# Side-chain replacements in a minibinder against the methyltransferase RsmD

The starting design is a helical minibinder of 91 residues, modelled against 16S rRNA (guanine(966)-N(2))-methyltransferase RsmD from the Bacteroidota/Chlorobiota group. All structures and binding effects described here come from computation, not experiment.

Target sequence: MRIIAGRFRRKTLRAPQGHLTRPTTDRTRESLFHLVESRMDLEGADVLDLFAGTGALGLEAISRGAAAVTFVELQGPVLAYARENARALGVEEACVFIRGDAVAYLRRYSGPPFDLILADPPYDLPELPQLPEMAFPHLKPHGLFVLEHDKRHKFEGHPHLDTSRRYGRTIVSVFRPQPVKR

Starting binder sequence: MTDYEERRTYWILMALAFRLAQLDPERADEYAERLAEIFRRRGIEAMIEEAERLHAELEARGPDPSFLDDEGFDEALGIARRLAERARRRR

In silico complex, binder last:
């Protein structure tokens, strides 16, 4: 797994041995950030990476110009990889690492809003259909919530859905905090 | 303190408060507001001191496996201290 674009392009990110299910592919990350960058400028952005894993999404955002990323990951050993990946890139000072449940973090969060909230949850997460609504209060007015999911969840017709694109078995859906005019 | 540094302080503050809430579920809803009030009234150094005091107090209640893995809390404090130092050098 590696950084695709920006100041750290082609840098390798480390991941745990004995791979857990469904890591985000380089192709999916490239496509996700294409959707993001066609809709907003990442330079100077404040980013929240929910379900961070090894930090691939958040670190890609930093490589493309984001100013700060908060990483939330439930499993301490997995979060340790995100820390080490950030350290290897020299961007620790731009990062905040939180070991915990991403849904609990969103429910309790009362700090400044983000330009971009990224979520790559387990596809069987019970709260997955509610994640957009939980994220909206924590976005700046022109911010984006970007969700990776599979075909078991459909957001067609959702008032806040900006776009939804399929990349193999993965679907990337982009939401805005205000209803999208159609 | 710049607008960027203030926003970063709040993200760090939220991380510290979230960890304290995990360690003390009975008072989980109090920590973010408590740290934010201290930051607003007395500045980042006072907020850091209060976060440390609360953490030490919770640690003193006895070992919990989660106390042994507080790398995130220490890291957030480290970032906050460096922000405080940069602010002092501008004074």
């Amino acid at each position: 797994m590696r950084i695709i674009a920006g100041r750290f392009r082609r840098k390798t990110l480390r991941a745990p041995q004995g791979h857990l299910t469904r890591p985000t592919t380089d192709r999916t990350r490239e496509s996700l950030f294409h959707l993001v960058e066609s809709r907003m400028d990442l330079e100077g952005a404040d980013v929240l990476d929910l379900f961070a894993g090894t930090g691939a999404l958040g670190l890609e955002a930093i490589s493309r110009g984001a100013a700060a990323v908060t990483f939330v990951e439930l499993q301490g050993p997995v979060l340790a990889y995100a820390r080490e990946n950030a350290r290897a890139l020299g961007v620790e000072e731009a990062c905040v690492f939180i070991r915990g449940d991403a849904v609990a973090y969103l429910r309790r969060y009362s700090g400044p809003p983000f330009d971009l909230i990224l979520a790559d949850p387990p596809y069987d997460l019970p709260e997955l259909p509610q994640l957009p609504e939980m994220a909206f209060p924590h976005l700046k007015p022109h911010g984006l919530f970007v969700l990776e999911h599979d075909k078991r969840h459909k957001f067609e017709g959702h008032p806040h859905l900006d776009t939804s694109r399929r990349y193999g078995r993965t679907i990337v859906s982009v939401f805005r905090p205000q209803p999208v005019k159609r | 303190m710049t607008d960027y540094e203030e926003r970063r302080t709040y993200w760090i503050l939220m991380a510290l408060a979230f960890r304290l809430a995990q360690l003390d579920p009975e008072r989980a809803d109090e920590y973010a507001e408590r740290l934010a009030e201290i930051f607003r009234r007395r500045g980042i150094e006072a907020m850091i001191e209060e976060a440390e005091r609360l953490h030490a107090e919770l640690e003193a209640r006895g070992p919990d496996p989660s106390f042994l893995d507080d790398e995130g809390f220490d890291e957030a404090l480290g970032i906050a201290r460096r922000l405080a130092e940069r602010a002092r050098r501008r004074r």

Binder helix 1 supplies most of the interface, laying W11, M14, A15 and F18 across a target surface that includes I98, Y105, Y109 and F114. Helix 2 reaches target R108, and helix 4 forms salt bridges with target R83 and E93. Each round compares one replacement with the template, the best design so far.

## Round 1: D69Y

Binder D69, a loop residue with no lasting hold on the target, becomes tyrosine. Predicted binding is essentially unchanged, and the template stays. The ring only grazes target R99, probably burying too little surface to matter.

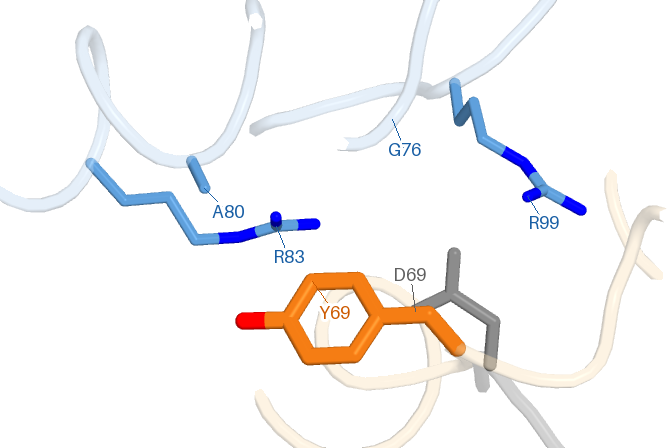
D69Y, with the old side chain in gray, the new one in orange and target G76, A80, R83 and R99 in blue. Throughout, dashed lines are the polar contacts of just the one model drawn; the description keeps to bonds found in a majority of the models.

## Round 2: G72R

Arginine replaces binder G72, which brushes target R83 and F97 from helix 4. The variant is predicted to bind more weakly and is dropped. The arginine finds no stable partner, and the binder moves, drawing its M14 away from target S110 and G111. A long, positive side chain may be hard to accommodate beside target R83.

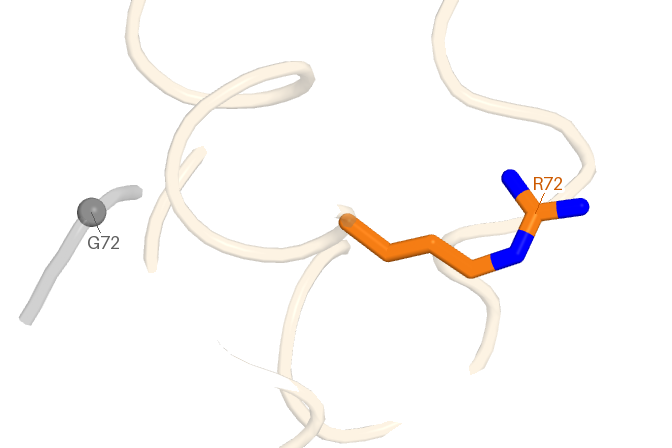
G72R, with the old binder laid onto the new pose and no target residue near enough to draw.

## Round 3: D29E

Binder D29 in helix 2, which forms a salt bridge with target R108, is lengthened to glutamate. Predicted binding is far weaker, so aspartate stays. The variant cannot be placed reliably on the target. Since the charge is preserved, side-chain length may matter here.

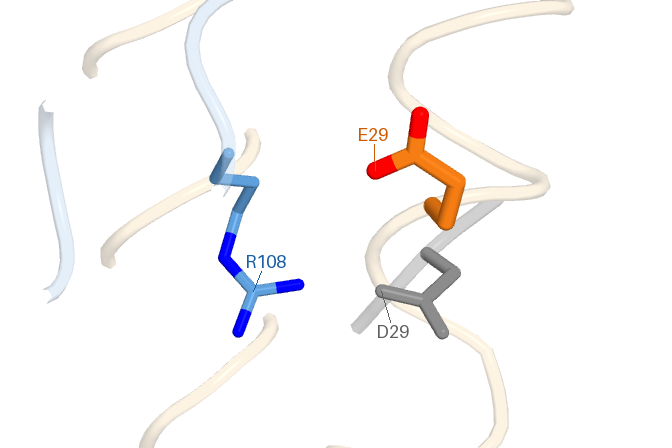
D29E laid onto the earlier pose, beside target R108.

## Round 4: A32R

Binder A32 in helix 2 lightly contacts target S110 and is replaced by arginine. This design is predicted to bind far more weakly and is set aside. The arginine hydrogen-bonds to S110, and binder F18 gains contact with target R108. These gains do not explain the loss.

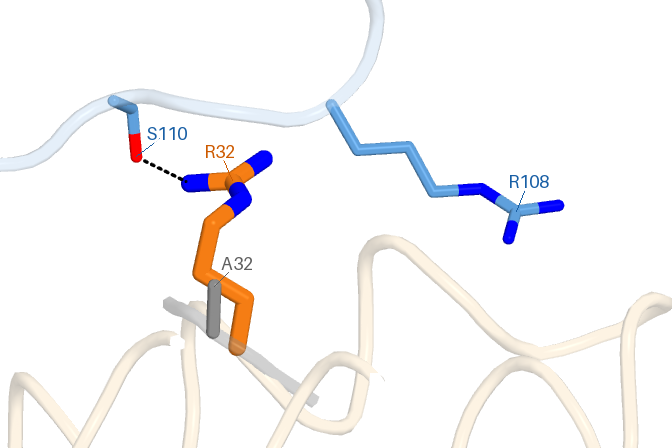
A32R with target R108 and S110.

## Round 5: D29V

Binder D29, the partner of target R108, now becomes valine. The model predicts much weaker binding, and the template is retained. No dependable placement emerges. Valine cannot form the salt bridge, but glutamate also fares badly, suggesting that the position needs aspartate's particular combination of size and charge.

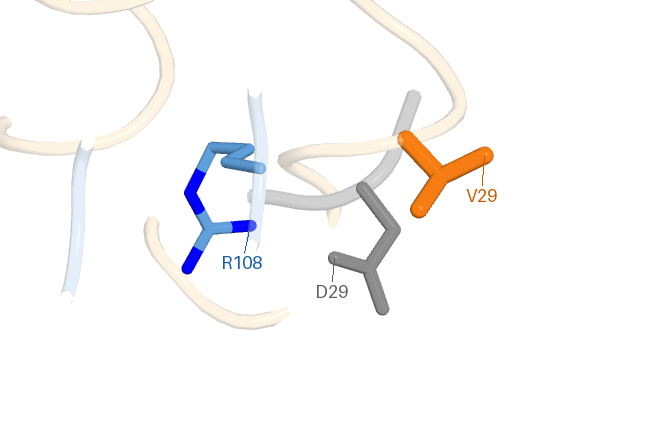
D29V laid onto the earlier pose, beside target R108.

## Round 6: R86K

Lysine replaces binder R86, which just reaches target E93 from helix 4. The variant is predicted to bind about as tightly as the template and is not adopted. Lysine makes no persistent contact, but there was apparently little to lose.

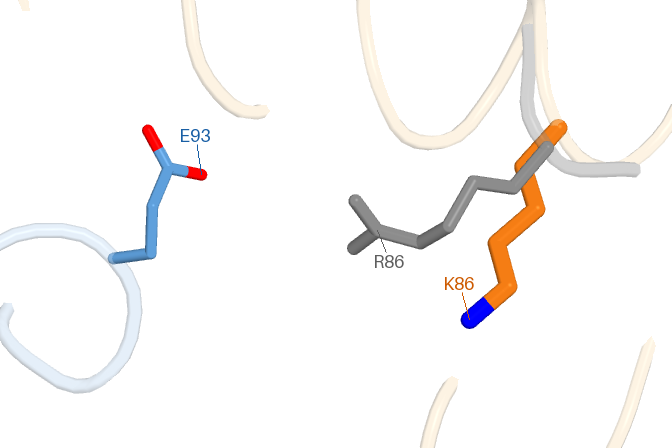
R86K with target E93.

## Round 7: G72E

Binder G72, in glancing contact with target R83 and F97, becomes glutamate. The result is predicted to bind far more weakly and is discarded. Despite its complementary charge, glutamate does not pair with R83, and the binder again moves, separating its M14 from target S110 and G111. With both charges disfavored, a long, flexible side chain may be the shared difficulty.

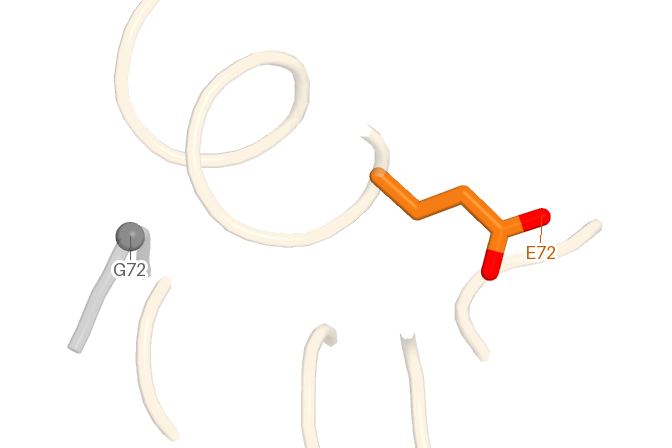
G72E, with the old binder laid onto the new pose and no target residue within drawing range.

## Round 8: Y10R

Binder Y10 in helix 1 rests against target P112 and is changed to arginine. Computed binding is about the same, so tyrosine remains. Arginine also lies against P112, its aliphatic stem plausibly standing in for the ring.

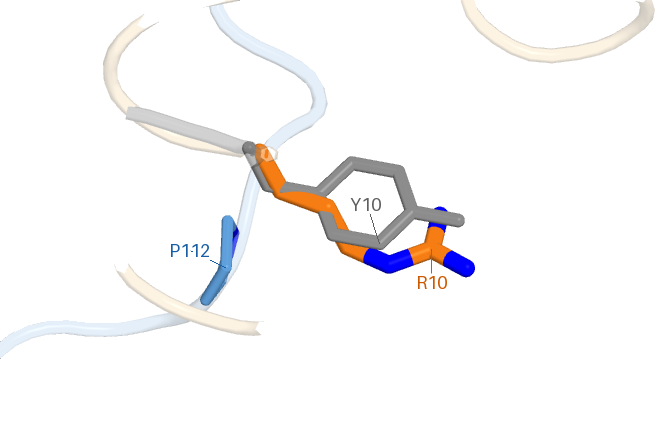
Y10R with target P112.

## Round 9: R8L

Leucine replaces binder R8, a helix 1 residue hydrogen-bonded to the backbone of target E93. The variant is predicted to bind more weakly and is not kept. Leucine only skims target E93 and V96, which probably fails to repay the lost hydrogen bond.

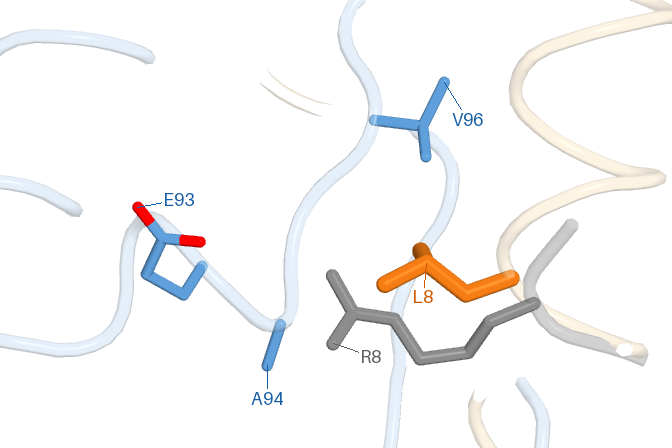
R8L with target E93, A94 and V96.

## Round 10: A36K

Binder A36 in helix 2, which has no consistent target contact, becomes lysine. This design is predicted to bind more tightly and becomes the template. K36 hydrogen-bonds to both the backbone and the side chain of target S110. Lysine's length appears to carry a donor to a loop that alanine cannot reach.

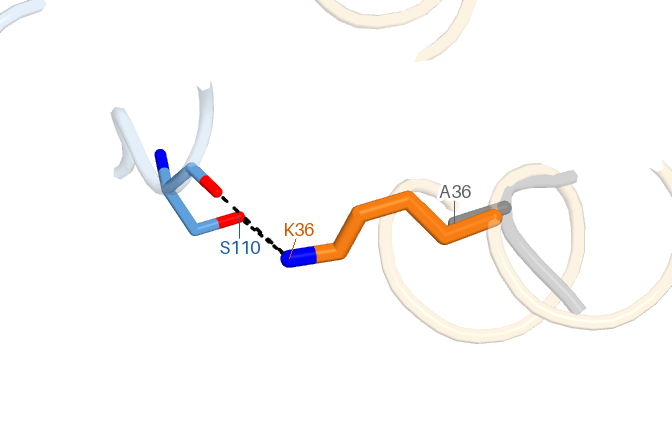
A36K with target S110.

## Round 11: G72I

Isoleucine replaces binder G72, which still only brushes target R83 and F97. Tighter binding is predicted, and I72 joins K36 in the template. It nestles against target L79, R83 and F97, while binder E33 gains a hydrogen bond to target S110. A compact, branched side chain likely fills space left open by glycine, covering nonpolar surface that includes the arginine's stem.

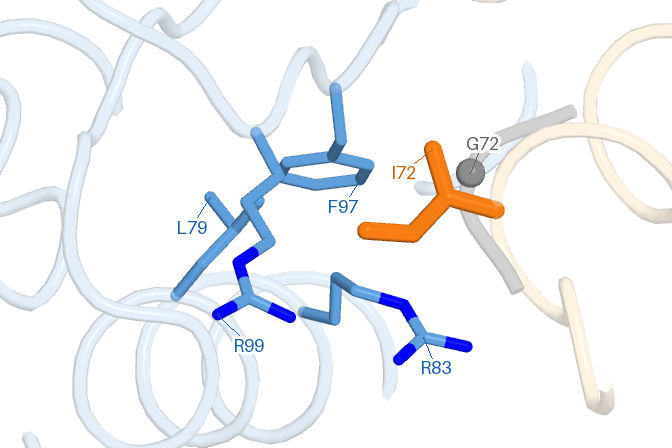
G72I with target L79, R83, F97 and R99.

## Round 12: I72D

Binder I72, seated against target L79, R83 and F97, is changed to aspartate. Predicted binding holds roughly level, and isoleucine stays. Aspartate forms salt bridges with target R83 and R99, while those from binder E71 to target R83 and binder E75 to target R87 disappear. The new pairs seem to offset the lost contacts. Aspartate's shortness may let it fit where glutamate does not, although the two are tested in different templates.

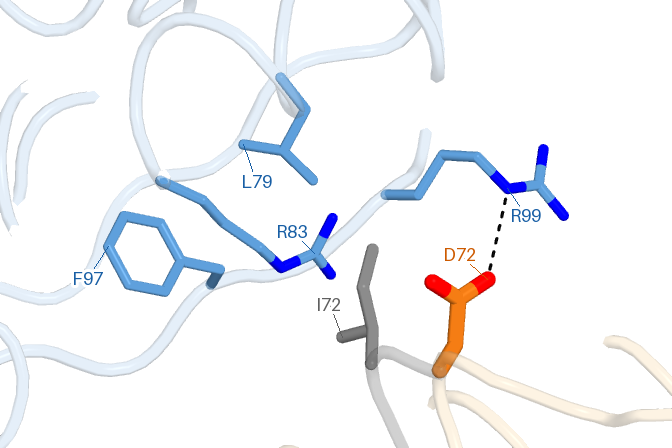
I72D with target L79, R83, F97 and R99.

## Round 13: I72Q

Glutamine takes the place of binder I72 on the same patch of target L79, R83 and F97. It is predicted to bind more weakly, leaving the template unchanged. Glutamine lies along target R99 and hydrogen-bonds to its backbone, and binder E75 loses its salt bridge to target R87. This neutral, polar side chain probably matches neither isoleucine's packing nor aspartate's charge pairing.

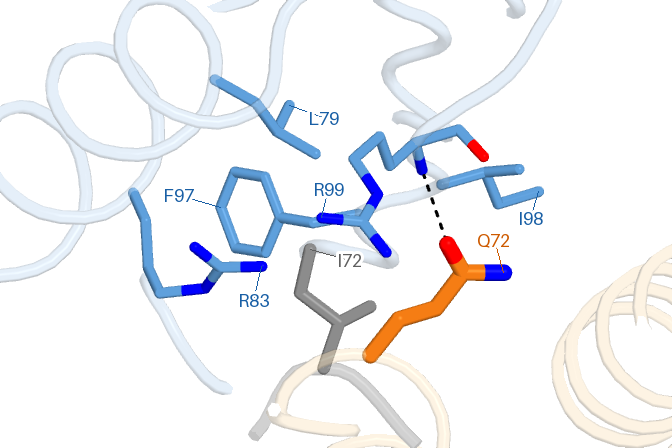
I72Q with target L79, R83, F97, I98 and R99.

## Round 14: K36L

Binder K36, hydrogen-bonded to target S110, becomes leucine. The variant is predicted to bind far more weakly, so lysine is kept. Its position on the target is uncertain. Leucine cannot make the hydrogen bonds, but neither can the original alanine, so nonpolar bulk may carry a further cost.

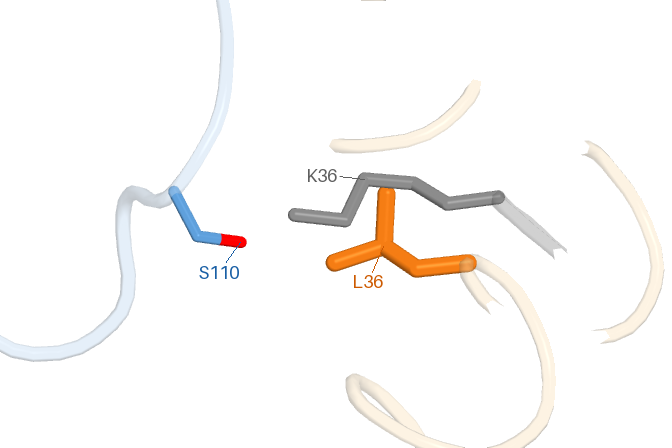
K36L with target S110.

## Round 15: W11H

Histidine replaces binder W11 in helix 1, which lies against target D46, A68 and F114 and hydrogen-bonds to target Y109. The design is predicted to bind more tightly, and H11 enters the template. Histidine keeps only the D46 and F114 contacts, but binder Y4, R7 and F18 gain packing against target A67, D46 and R108, respectively. The smaller ring may let the whole helix settle more closely.

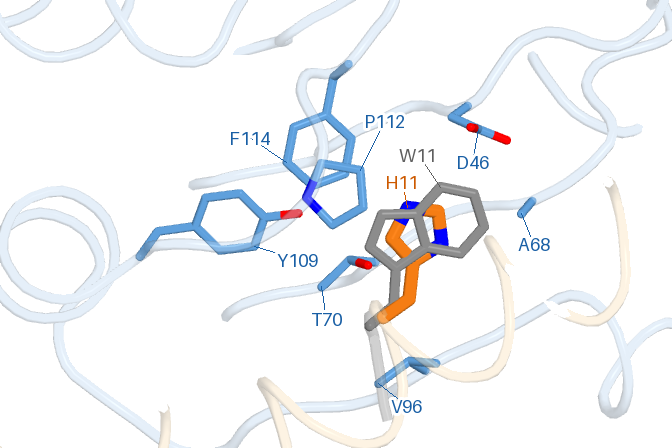
W11H with target D46, A68, Y109, F114 and their neighbors.

## Round 16: R7E

Binder R7 in helix 1, which leans on target D46 and forms a salt bridge with it, becomes glutamate. Predicted binding weakens, and arginine is retained. Glutamate contacts target P112 but places negative charge near D46, and binder Y4 loses its packing against target A67. Exchanging attraction for repulsion is the likely cause.

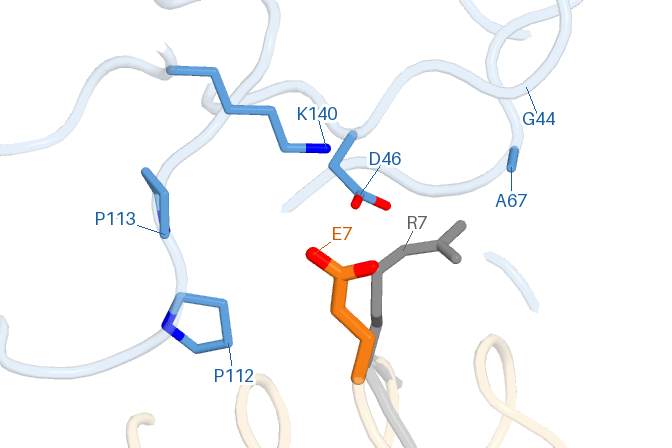
R7E with target D46, A67, P112, K140 and their neighbors.

## The design carrying W11H, A36K and G72I

The best design overall is the template from round 15. It is predicted to bind far more tightly than the starting design, and its interface is modelled with confidence.

Final binder sequence: MTDYEERRTYHILMALAFRLAQLDPERADEYAERLKEIFRRRGIEAMIEEAERLHAELEARGPDPSFLDDEIFDEALGIARRLAERARRRR

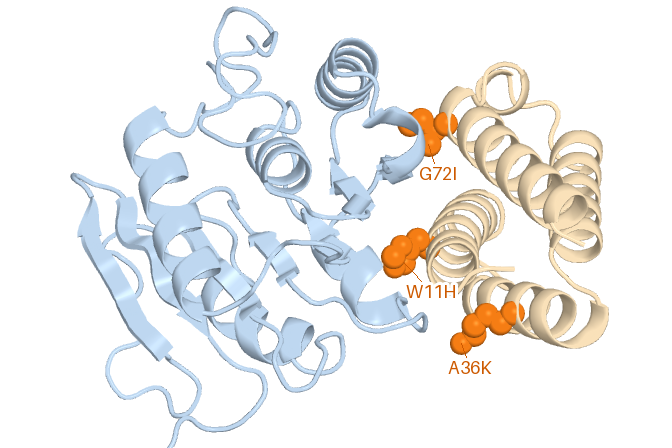
The final complex, with the target in pale blue, the binder in pale orange and the W11H, A36K and G72I side chains as orange spheres.

## What this target wants from a binder

The predictions favor a helix 1 with a nonpolar center and polar anchors. Binder M14, A15 and F18 cover target I98, A104, Y105 and the Y109 loop, while binder Y4 and Q22 hydrogen-bond to the target backbone, although none of these is varied. Histidine is preferred to tryptophan at binder position 11, against target D46 and F114. Arginine suits position 7, opposite target D46, and position 8, where it bonds to the backbone of target E93 and C95. Position 10 accepts tyrosine or arginine.

On binder helix 2, the predictions favor lysine at 36 to reach target S110, alanine over arginine at 32, and aspartate at 29, even though its salt bridge is not among the final contacts. On helix 4, position 72 does best with a compact side chain that engages target R83, either isoleucine through packing or aspartate through charge. Around it, binder E71 and E75 pair with target arginines, and binder R82 and R86 with target E93.

The predictions argue against glutamate at binder position 7, leucine in place of the hydrogen-bond donors at 8 and 36, glutamate or valine at 29, and long polar side chains at 72.